The target was an AsnC family transcriptional regulator from Paracoccaceae.

Target sequence: MTTCVYIQLRCKPGTTYKVAEEIALREIHSELYSTSGEYDLLMKLYIPGDADVGKYINENLLSIPGIERSLTTITFKAF

Starting antibody Fv, with VH and VL each numbered sequentially: VH: EVQLQQSGADLVKPGASVKLSCTASGFTSNNFVIHWVKQRPEQGLEWIGRILVGYGLTKYDPKFQGKATITTDTSSNTAYLQLSSLTSEDTAVYYCASKAHHQPLFFAYWGQGTSVTVSS VL: DIQMTQSPASLSASVGETVTITCRASGNIYGNLAWYQQKQGKSPQLLVYSASNLADGVPSRFSGSGSGTQYSLKINSLQPEDFGSYYCQHMNADLTTFGGGTKLEIK

Predicted starting complex, target first:
């Protein structure tokens, strides 16, 4: 069973596309978009159901150079 | 449906190089990842590396640094595996593989395999 | 780096028996483990993903289980078409690691 999670990423100036390319190479996302506003990228991903969400994200995403901030939204029920 | 078609078998001499191909169809985007996997006769599977076809970005297992070079031709949705300075240890079947678009990190699709035989 | 230790390396069993193949990870992999079947002369095929989910079309006699560092593939009521090699696999964002494999031979 997997948990659907949305993550917004704020990247260092000039690094957004490099961060996006690395996410794509790692294949951890279901969807990935560049966005306007306070954040630069919006990502949807599925996390294995028995995983520690914070540790999973830290190990698989936050090691990428260029990420300044992240905001994770954990989903519970789809309608 | 995603299909991966690999190039035909090769018989090569020690010290030479070989370039294998894997052509993908059925992806909805040009930004997909192809993985390469080695299997020596009567032995297990070894991951070589991967390439993001749209951008050409690669990652390799450290054991294959210097031996393997993965490249791409985005106009034909083809990934290539080049093996250099061939020895008998390079005799193997080589597979390309990819995951389903939105699934966890596991290989749903495999090519048919390409046999490389290095003979003196 | 996570290392995967798969056991046994080979196994002989009769049709109708139940067999269990195990994989041990050198550290917690949080259920990020798949099982593949490879029949002689064929490409590997996905059996189980995320430790316990059967891939589409896989018979219910196959089941995966485990957590943390210990994972198992169980085959109930072994059939003649089940012989071949089995591999566990862990993938994270950087690397992919396969277990050493289990050759299952039908007596």
């Amino acid at each position: 069973m997997t948990t659907c999670v949305y993550i917004q990423l704020r990247c260092k100036p000039g690094t957004t596309y490099k961060v996006a390319e690395e996410i794509a190479l790692r294949e951890i996302h279901s969807e990935l978009y560049s966005t306007s506003g306070e954040y630069d990228l919006l990502m949807k991903l599925y996390i294995p159901g028995d995983a520690d969400v914070g540790k999973y994200i830290n190990e698989n995403l936050l090691s990428i150079p260029g990420i300044e901030r992240s905001l994770t939204t954990i989903t519970f029920k789809a309608f | 449906e995603v299909q991966l078609q690999q190039s035909g078998a090769d018989l090569v001499k020690p010290g030479a190089s070989v370039k294998l191909s894997c052509t993908a169809s059925g992806f909805t985007s040009n930004n997909f990842v192809i993985h390469w996997v080695k299997q020596r006769p009567e032995q297990g599977l070894e991951w070589i590396g991967r390439i993001l076809v749209g951008y050409g970005l690669t990652k390799y297992d450290p054991k294959f640094q210097g031996k393997a070079t993965i490249t791409t031709d985005t106009s034909s949705n083809t990934a290539y595996l080049q093996l250099s300075s061939l020895t008998s240890e390079d005799t193997a079947v080589y597979y390309c593989a990819s995951k389903a678009h939105h699934q966890p990190l596991f290989f749903a699709y495999w090519g048919q395999g390409t046999s490389v035989t290095v003979s003196s | 780096d996570i290392q995967m230790t798969q056991s046994p390396a080979s196994l002989s069993a009769s049709v109708g028996e139940t067999v269990t193949i195990t994989c041990r990870a050198s550290g917690n992999i949080y259920g990020n483990l798949a099982w593949y079947q490879q029949k002689q002369g064929k490409s590997p095929q996905l059996l189980v993903y995320s430790a316990s989910n059967l891939a589409d079309g896989v018979p219910s006699r196959f089941s995966g289980s485990g957590s943390g560092t210990q994972y198992s593939l169980k085959i109930n009521s072994l059939q003649p078409e089940d012989f071949g090699s089995y591999y566990c696999q862990h993938m994270n964002a950087d690397l992919t690691t396969f277990g050493g494999g289990t050759k299952l031979e039908i007596k």

All structures and binding changes were computed predictions, not laboratory measurements.

The first trial made VH V33I in CDR-H1, where valine lay against target L25 and E27. Benchmarked against the starting design, the variant ranked lower for predicted binding. It gave no reliable pose, but the site may have lacked room for an extra methyl group.

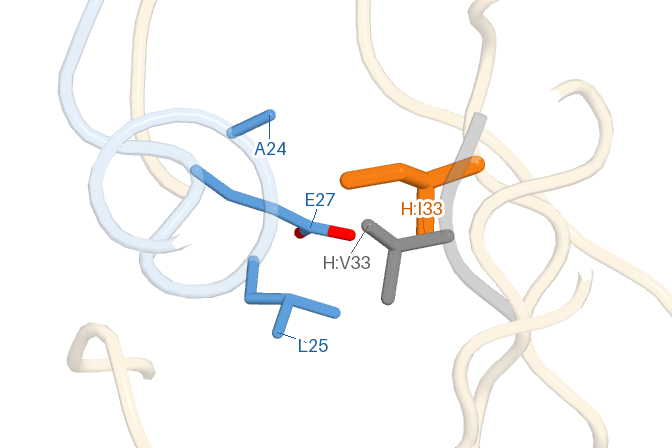
VH V33I is shown with target A24, L25 and E27, with the old side chain gray, the new one orange and target residues blue. Only one of the repeated predictions is pictured each time, with dashes for its possible hydrogen bonds; only those that persist from model to model count as bonds in the text.

VH I51V shortened a CDR-H2 residue that only grazed target L25. The replacement was likely a wash for predicted binding, and I51 stayed. The pose was uncertain, though so marginal a contact probably left little to lose.

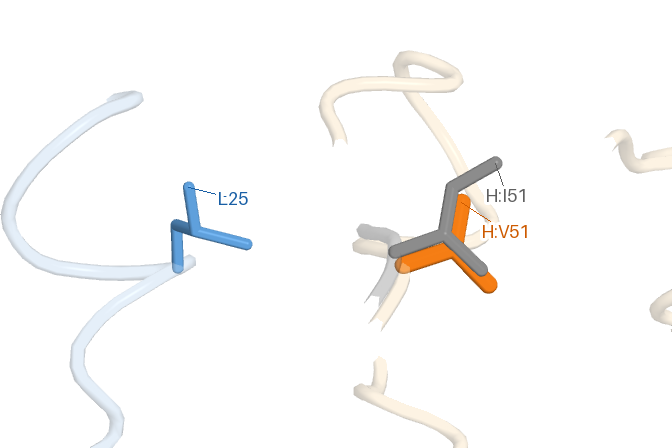
VH I51V is shown with target L25.

The third trial combined VH L52F/L105F with VL D94E. VH L52 rested on target A24, while VH L105 and VL D94 brushed target E27 and R26, respectively. Predicted affinity diminished versus the starting design. No dependable pose emerged, and the loss could not be assigned to any one replacement.

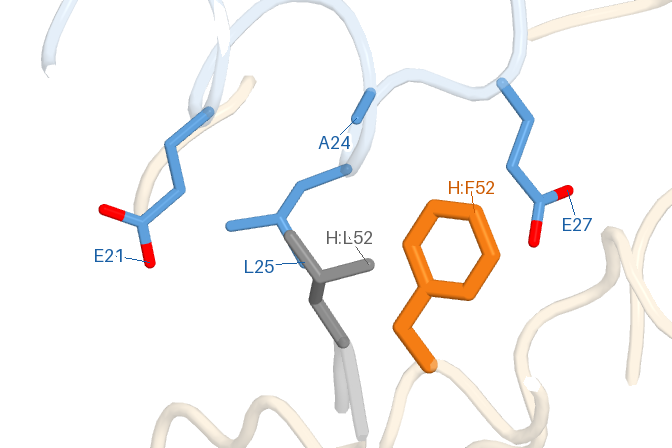
VH L52F is shown with target E21, A24, L25 and E27.

VH Y55S removed a CDR-H2 ring that leaned on target E21. Versus the starting design, the variant was predicted to be the stronger binder, and it became the best design so far. Serine still contacted E21, while VH K99 lost its hydrogen bond to the target E27 backbone. The ring appeared dispensable, but these contacts did not explain the gain.

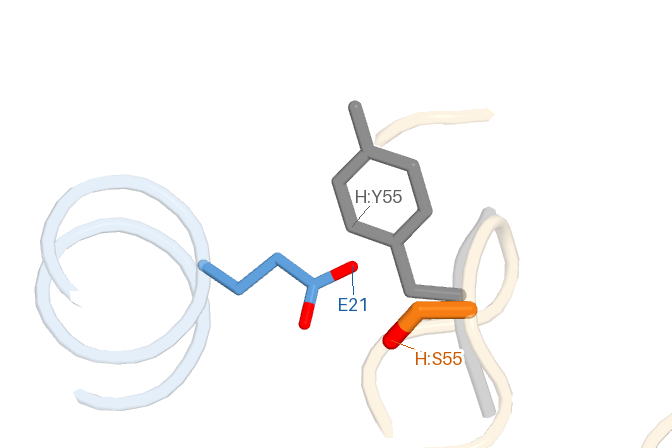
VH Y55S is shown with target E21.

VH V33M/L52I was then paired with VL N92S. VH V33 contacted target L25 and E27, VH L52 now met target E21 and A24, and VL N92 skimmed target N60. With these replacements, affinity was expected to decrease, and they were dropped. The complex could not be modelled with confidence. Reshaping two packed side chains may have spoiled the fit, although no replacement was isolated.

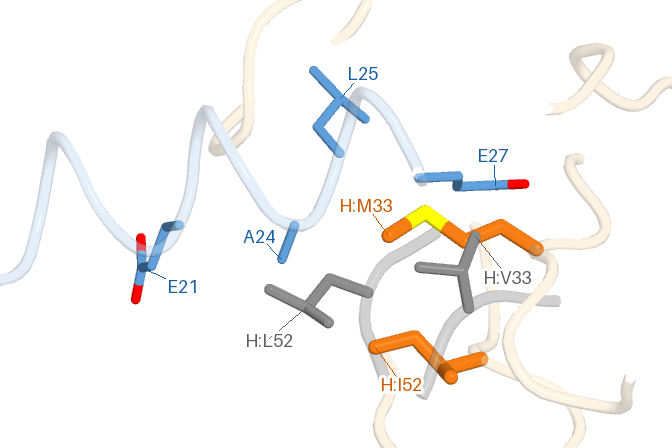
VH V33M/L52I is shown with target E21, A24, L25 and E27.

VH L52R put a positive charge in place of the leucine against target E21 and A24. Benchmarked against the best design so far, the variant ranked far lower for predicted binding. No reliable pose was found. Although arginine can pair with glutamate, this patch of target helix seemed to prefer a compact nonpolar partner.

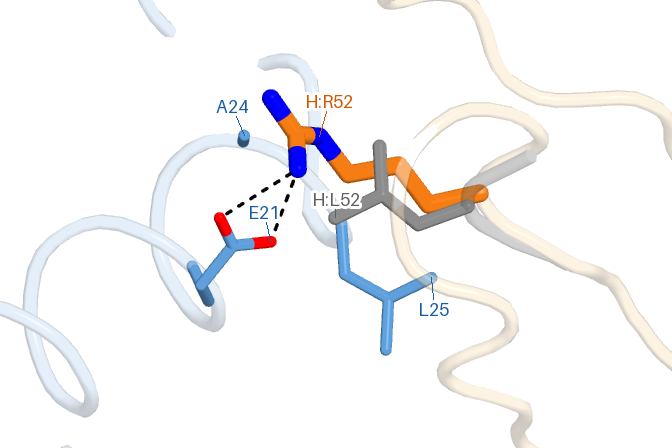
VH L52R is shown with target E21, A24 and L25.

VH L52W exchanged the same leucine for a large aromatic residue. This was likely a major setback for predicted binding, and leucine was kept. The pose was again uncertain. Together with the arginine result, this suggested limited space beside target A24, whatever the polarity of the side chain.

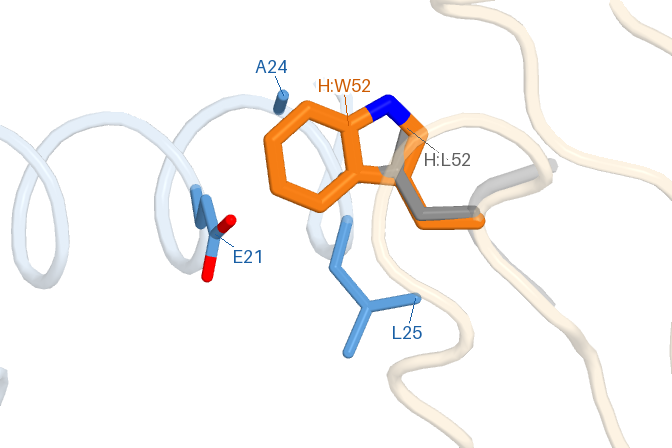
VH L52W is shown with target E21, A24 and L25, with the variant laid onto the earlier design's pose.

VH K99R altered a CDR-H3 lysine that lay against target E27. Predicted affinity improved over the best design so far, and the replacement was carried forward. Arginine kept that contact, formed a salt bridge with E27, and hydrogen-bonded to both the backbone and side chain of target H29. Elsewhere, VH H102 gained contact with target E31, and VH L57 lost contact with target L25. The longer reach and multiple donors of arginine probably let it engage E27 and H29 at once.

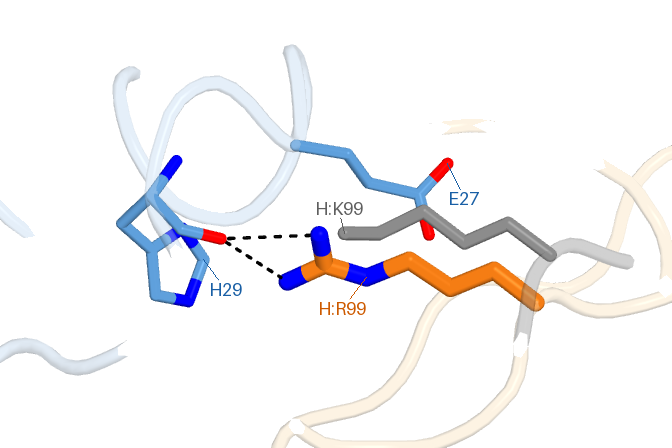
VH K99R is shown with target E27 and H29.

VL N92D/D94H/T96S changed CDR-L3, where N92 grazed target N60, D94 grazed target R26, and T96 had no lasting contact. Versus the best design so far, the variant was predicted to be the stronger binder, and all three replacements were kept. VL H94 hydrogen-bonded to the target E59 backbone, VL D92 lightly touched target R26, and VL S96 remained unengaged. VH P104 settled on target I28, VH L105 traded packing on target E27 for a backbone-to-backbone hydrogen bond with it, and VH L57 regained target L25 as VH L52 lost it. The new hydrogen bonds may have helped, but no single replacement could be credited.

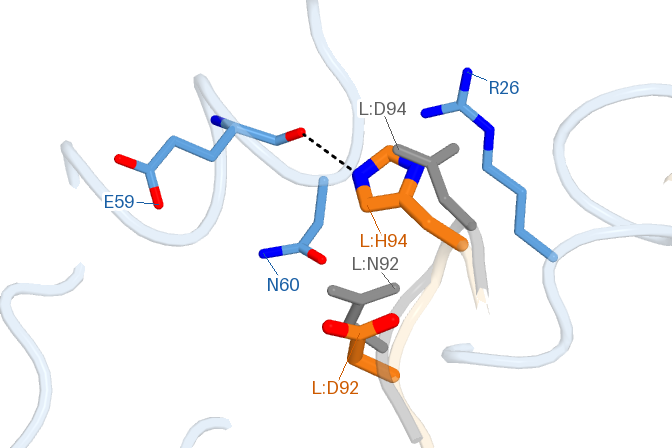
VL N92D/D94H is shown with target R26, E59 and N60.

VL L95T replaced a CDR-L3 leucine with no persistent target contact. With this replacement, affinity was expected to stay put, and leucine remained. Threonine also made no stable contact. VL Y30 exchanged packing on target P48 and D50 for a hydrogen bond to target K55, and the VL A93 backbone bonded to target N60, shifts that may have balanced out.

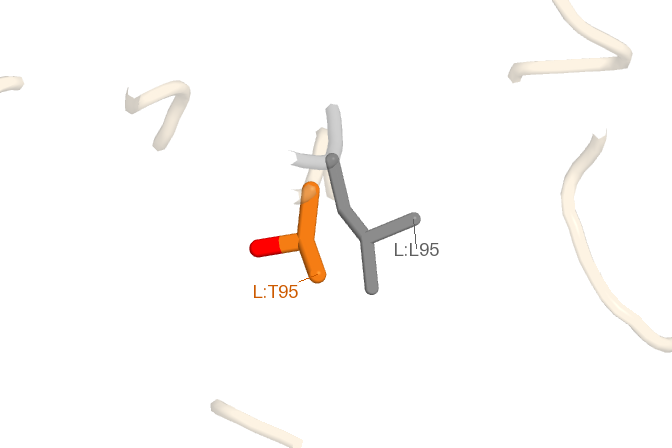
VL L95T is shown, with no target residue close enough to be drawn.

VH L57E changed a CDR-H2 leucine that lay across target E21, E22 and L25. Benchmarked against the best design so far, the variant ranked far lower for predicted binding. It yielded no trustworthy pose. A carboxylate here would probably be repelled by the two target glutamates and give up nonpolar packing on L25.

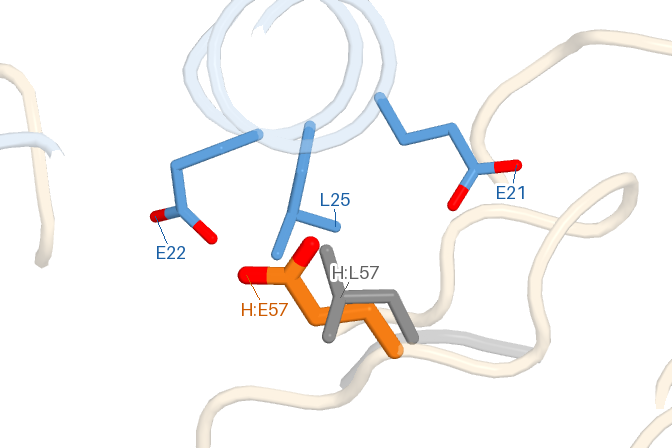
VH L57E is shown with target E21, E22 and L25, with the variant laid onto the earlier design's pose.

VH G54S added a side chain at a CDR-H2 position that did not consistently touch the target. It was likely a wash for predicted binding and was not adopted. Serine found no steady partner either, which probably accounted for the neutral result.

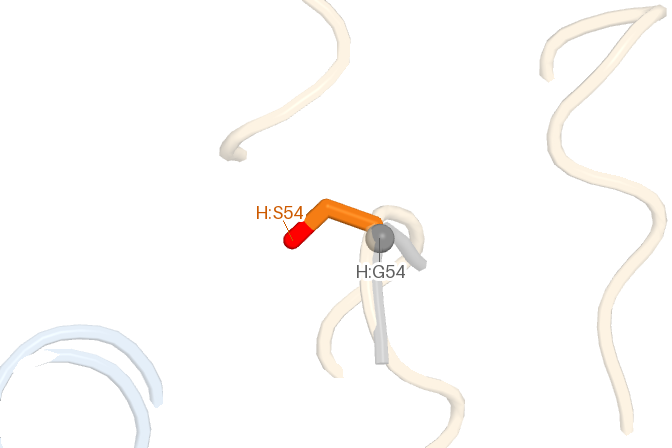
VH G54S is shown, with no target residue near enough to be drawn.

VL A93G removed the methyl group of a CDR-L3 residue seated against target R26 and N60. Predicted affinity was retained from the best design so far, which kept alanine. Glycine only brushed target R26, I28 and N60, suggesting that the methyl contributed little.

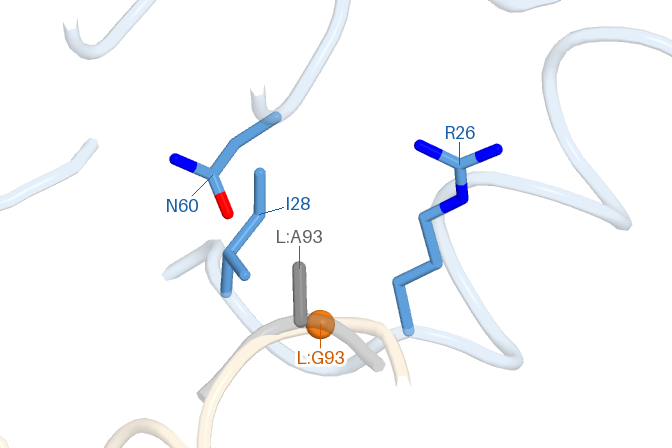
VL A93G is shown with target R26, I28 and N60.

VH P104I replaced the CDR-H3 proline resting on target I28. Versus the best design so far, the variant was predicted to be a much weaker binder. Isoleucine made no lasting target contact. VH R99 lost its hydrogen bond to the target H29 side chain, and VH H102 lost both its backbone hydrogen bond to target S30 and its packing on target E31. The rigid proline had probably held the loop in a shape that supported these neighbours.

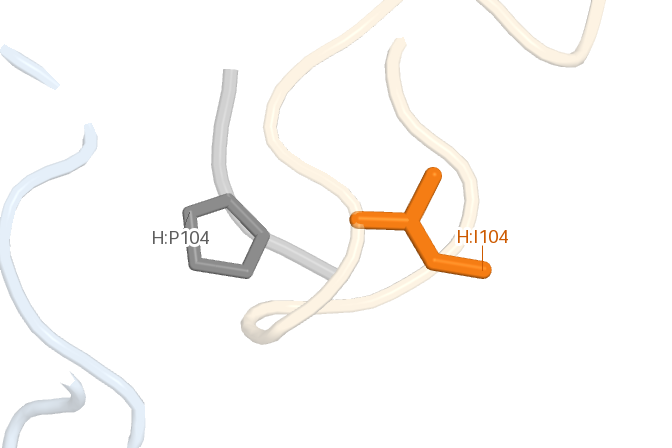
VH P104I is shown with the old binder laid onto the new pose and no target residue close enough to be drawn.

VH V33I was tried again on the updated design, where valine still met target L25 and E27. With this replacement, affinity was expected to decrease, and valine stayed. Isoleucine kept both contacts and VH L105 gained packing on target E27, but the VH H102 backbone lost its hydrogen bond to target S30. The added bulk may have nudged the target out of alignment with CDR-H3.

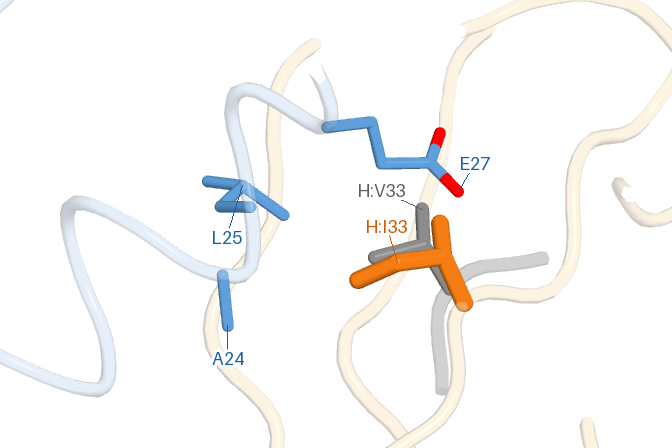
VH V33I is shown with target A24, L25 and E27.

VH R50I replaced a CDR-H2 arginine that lay against target L25 and hydrogen-bonded to its backbone. Benchmarked against the best design so far, the variant ranked far lower for predicted binding. Isoleucine still touched L25 but could not supply the bond. VH V33 lost target L25, VH S55 lost target E21, and the VH H102 backbone lost its bond to target S30. New packing of VH H35 on target E27 and VH P104 on target Y46 did not compensate. The arginine's hydrogen bond had probably helped position the surrounding interface.

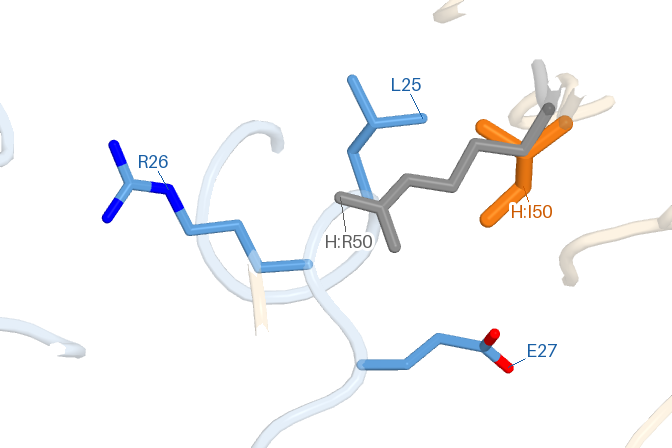
VH R50I is shown with target L25, R26 and E27.

The best design overall carried VH Y55S/K99R and VL N92D/D94H/T96S. It ranked far above the start for predicted binding, and its interface was modelled with moderate confidence.

Final sequence: VH: EVQLQQSGADLVKPGASVKLSCTASGFTSNNFVIHWVKQRPEQGLEWIGRILVGSGLTKYDPKFQGKATITTDTSSNTAYLQLSSLTSEDTAVYYCASRAHHQPLFFAYWGQGTSVTVSS VL: DIQMTQSPASLSASVGETVTITCRASGNIYGNLAWYQQKQGKSPQLLVYSASNLADGVPSRFSGSGSGTQYSLKINSLQPEDFGSYYCQHMDAHLSTFGGGTKLEIK

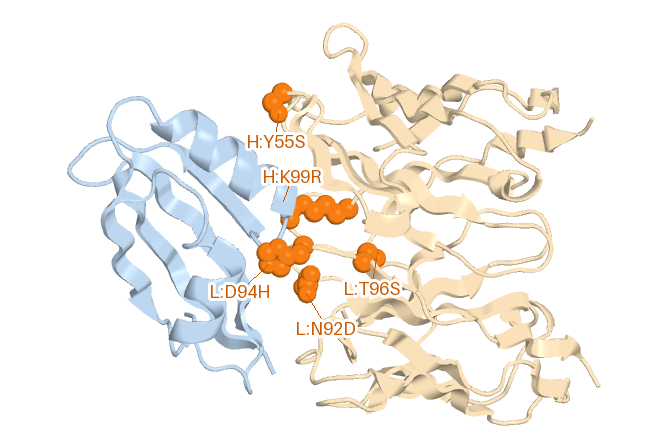
The final complex is shown with the target pale blue, the binder pale orange and side chains that differ from the start as orange spheres.

The predictions favored modest nonpolar side chains against target E21 to L25, namely VH V33, L52 and L57, with a small serine preferred to tyrosine at VH 55. Along target L25 to S30, they favored hydrogen-bonding partners: VH R50 for the L25 backbone and VH R99 for E27 and H29, accompanied by VH H35 and H102, which were never varied. VH P104 covered target I28 and appeared to shape CDR-H3. In VL, D92, H94 and S96 were favored as a set, with histidine reaching the target E59 backbone. The replacements tried at VH 51 and 54 and VL 93 and 95 mattered little. The predictions argued against extra bulk at VH 33 or 52, negative charge at VH 57, and giving up VH R50 or P104.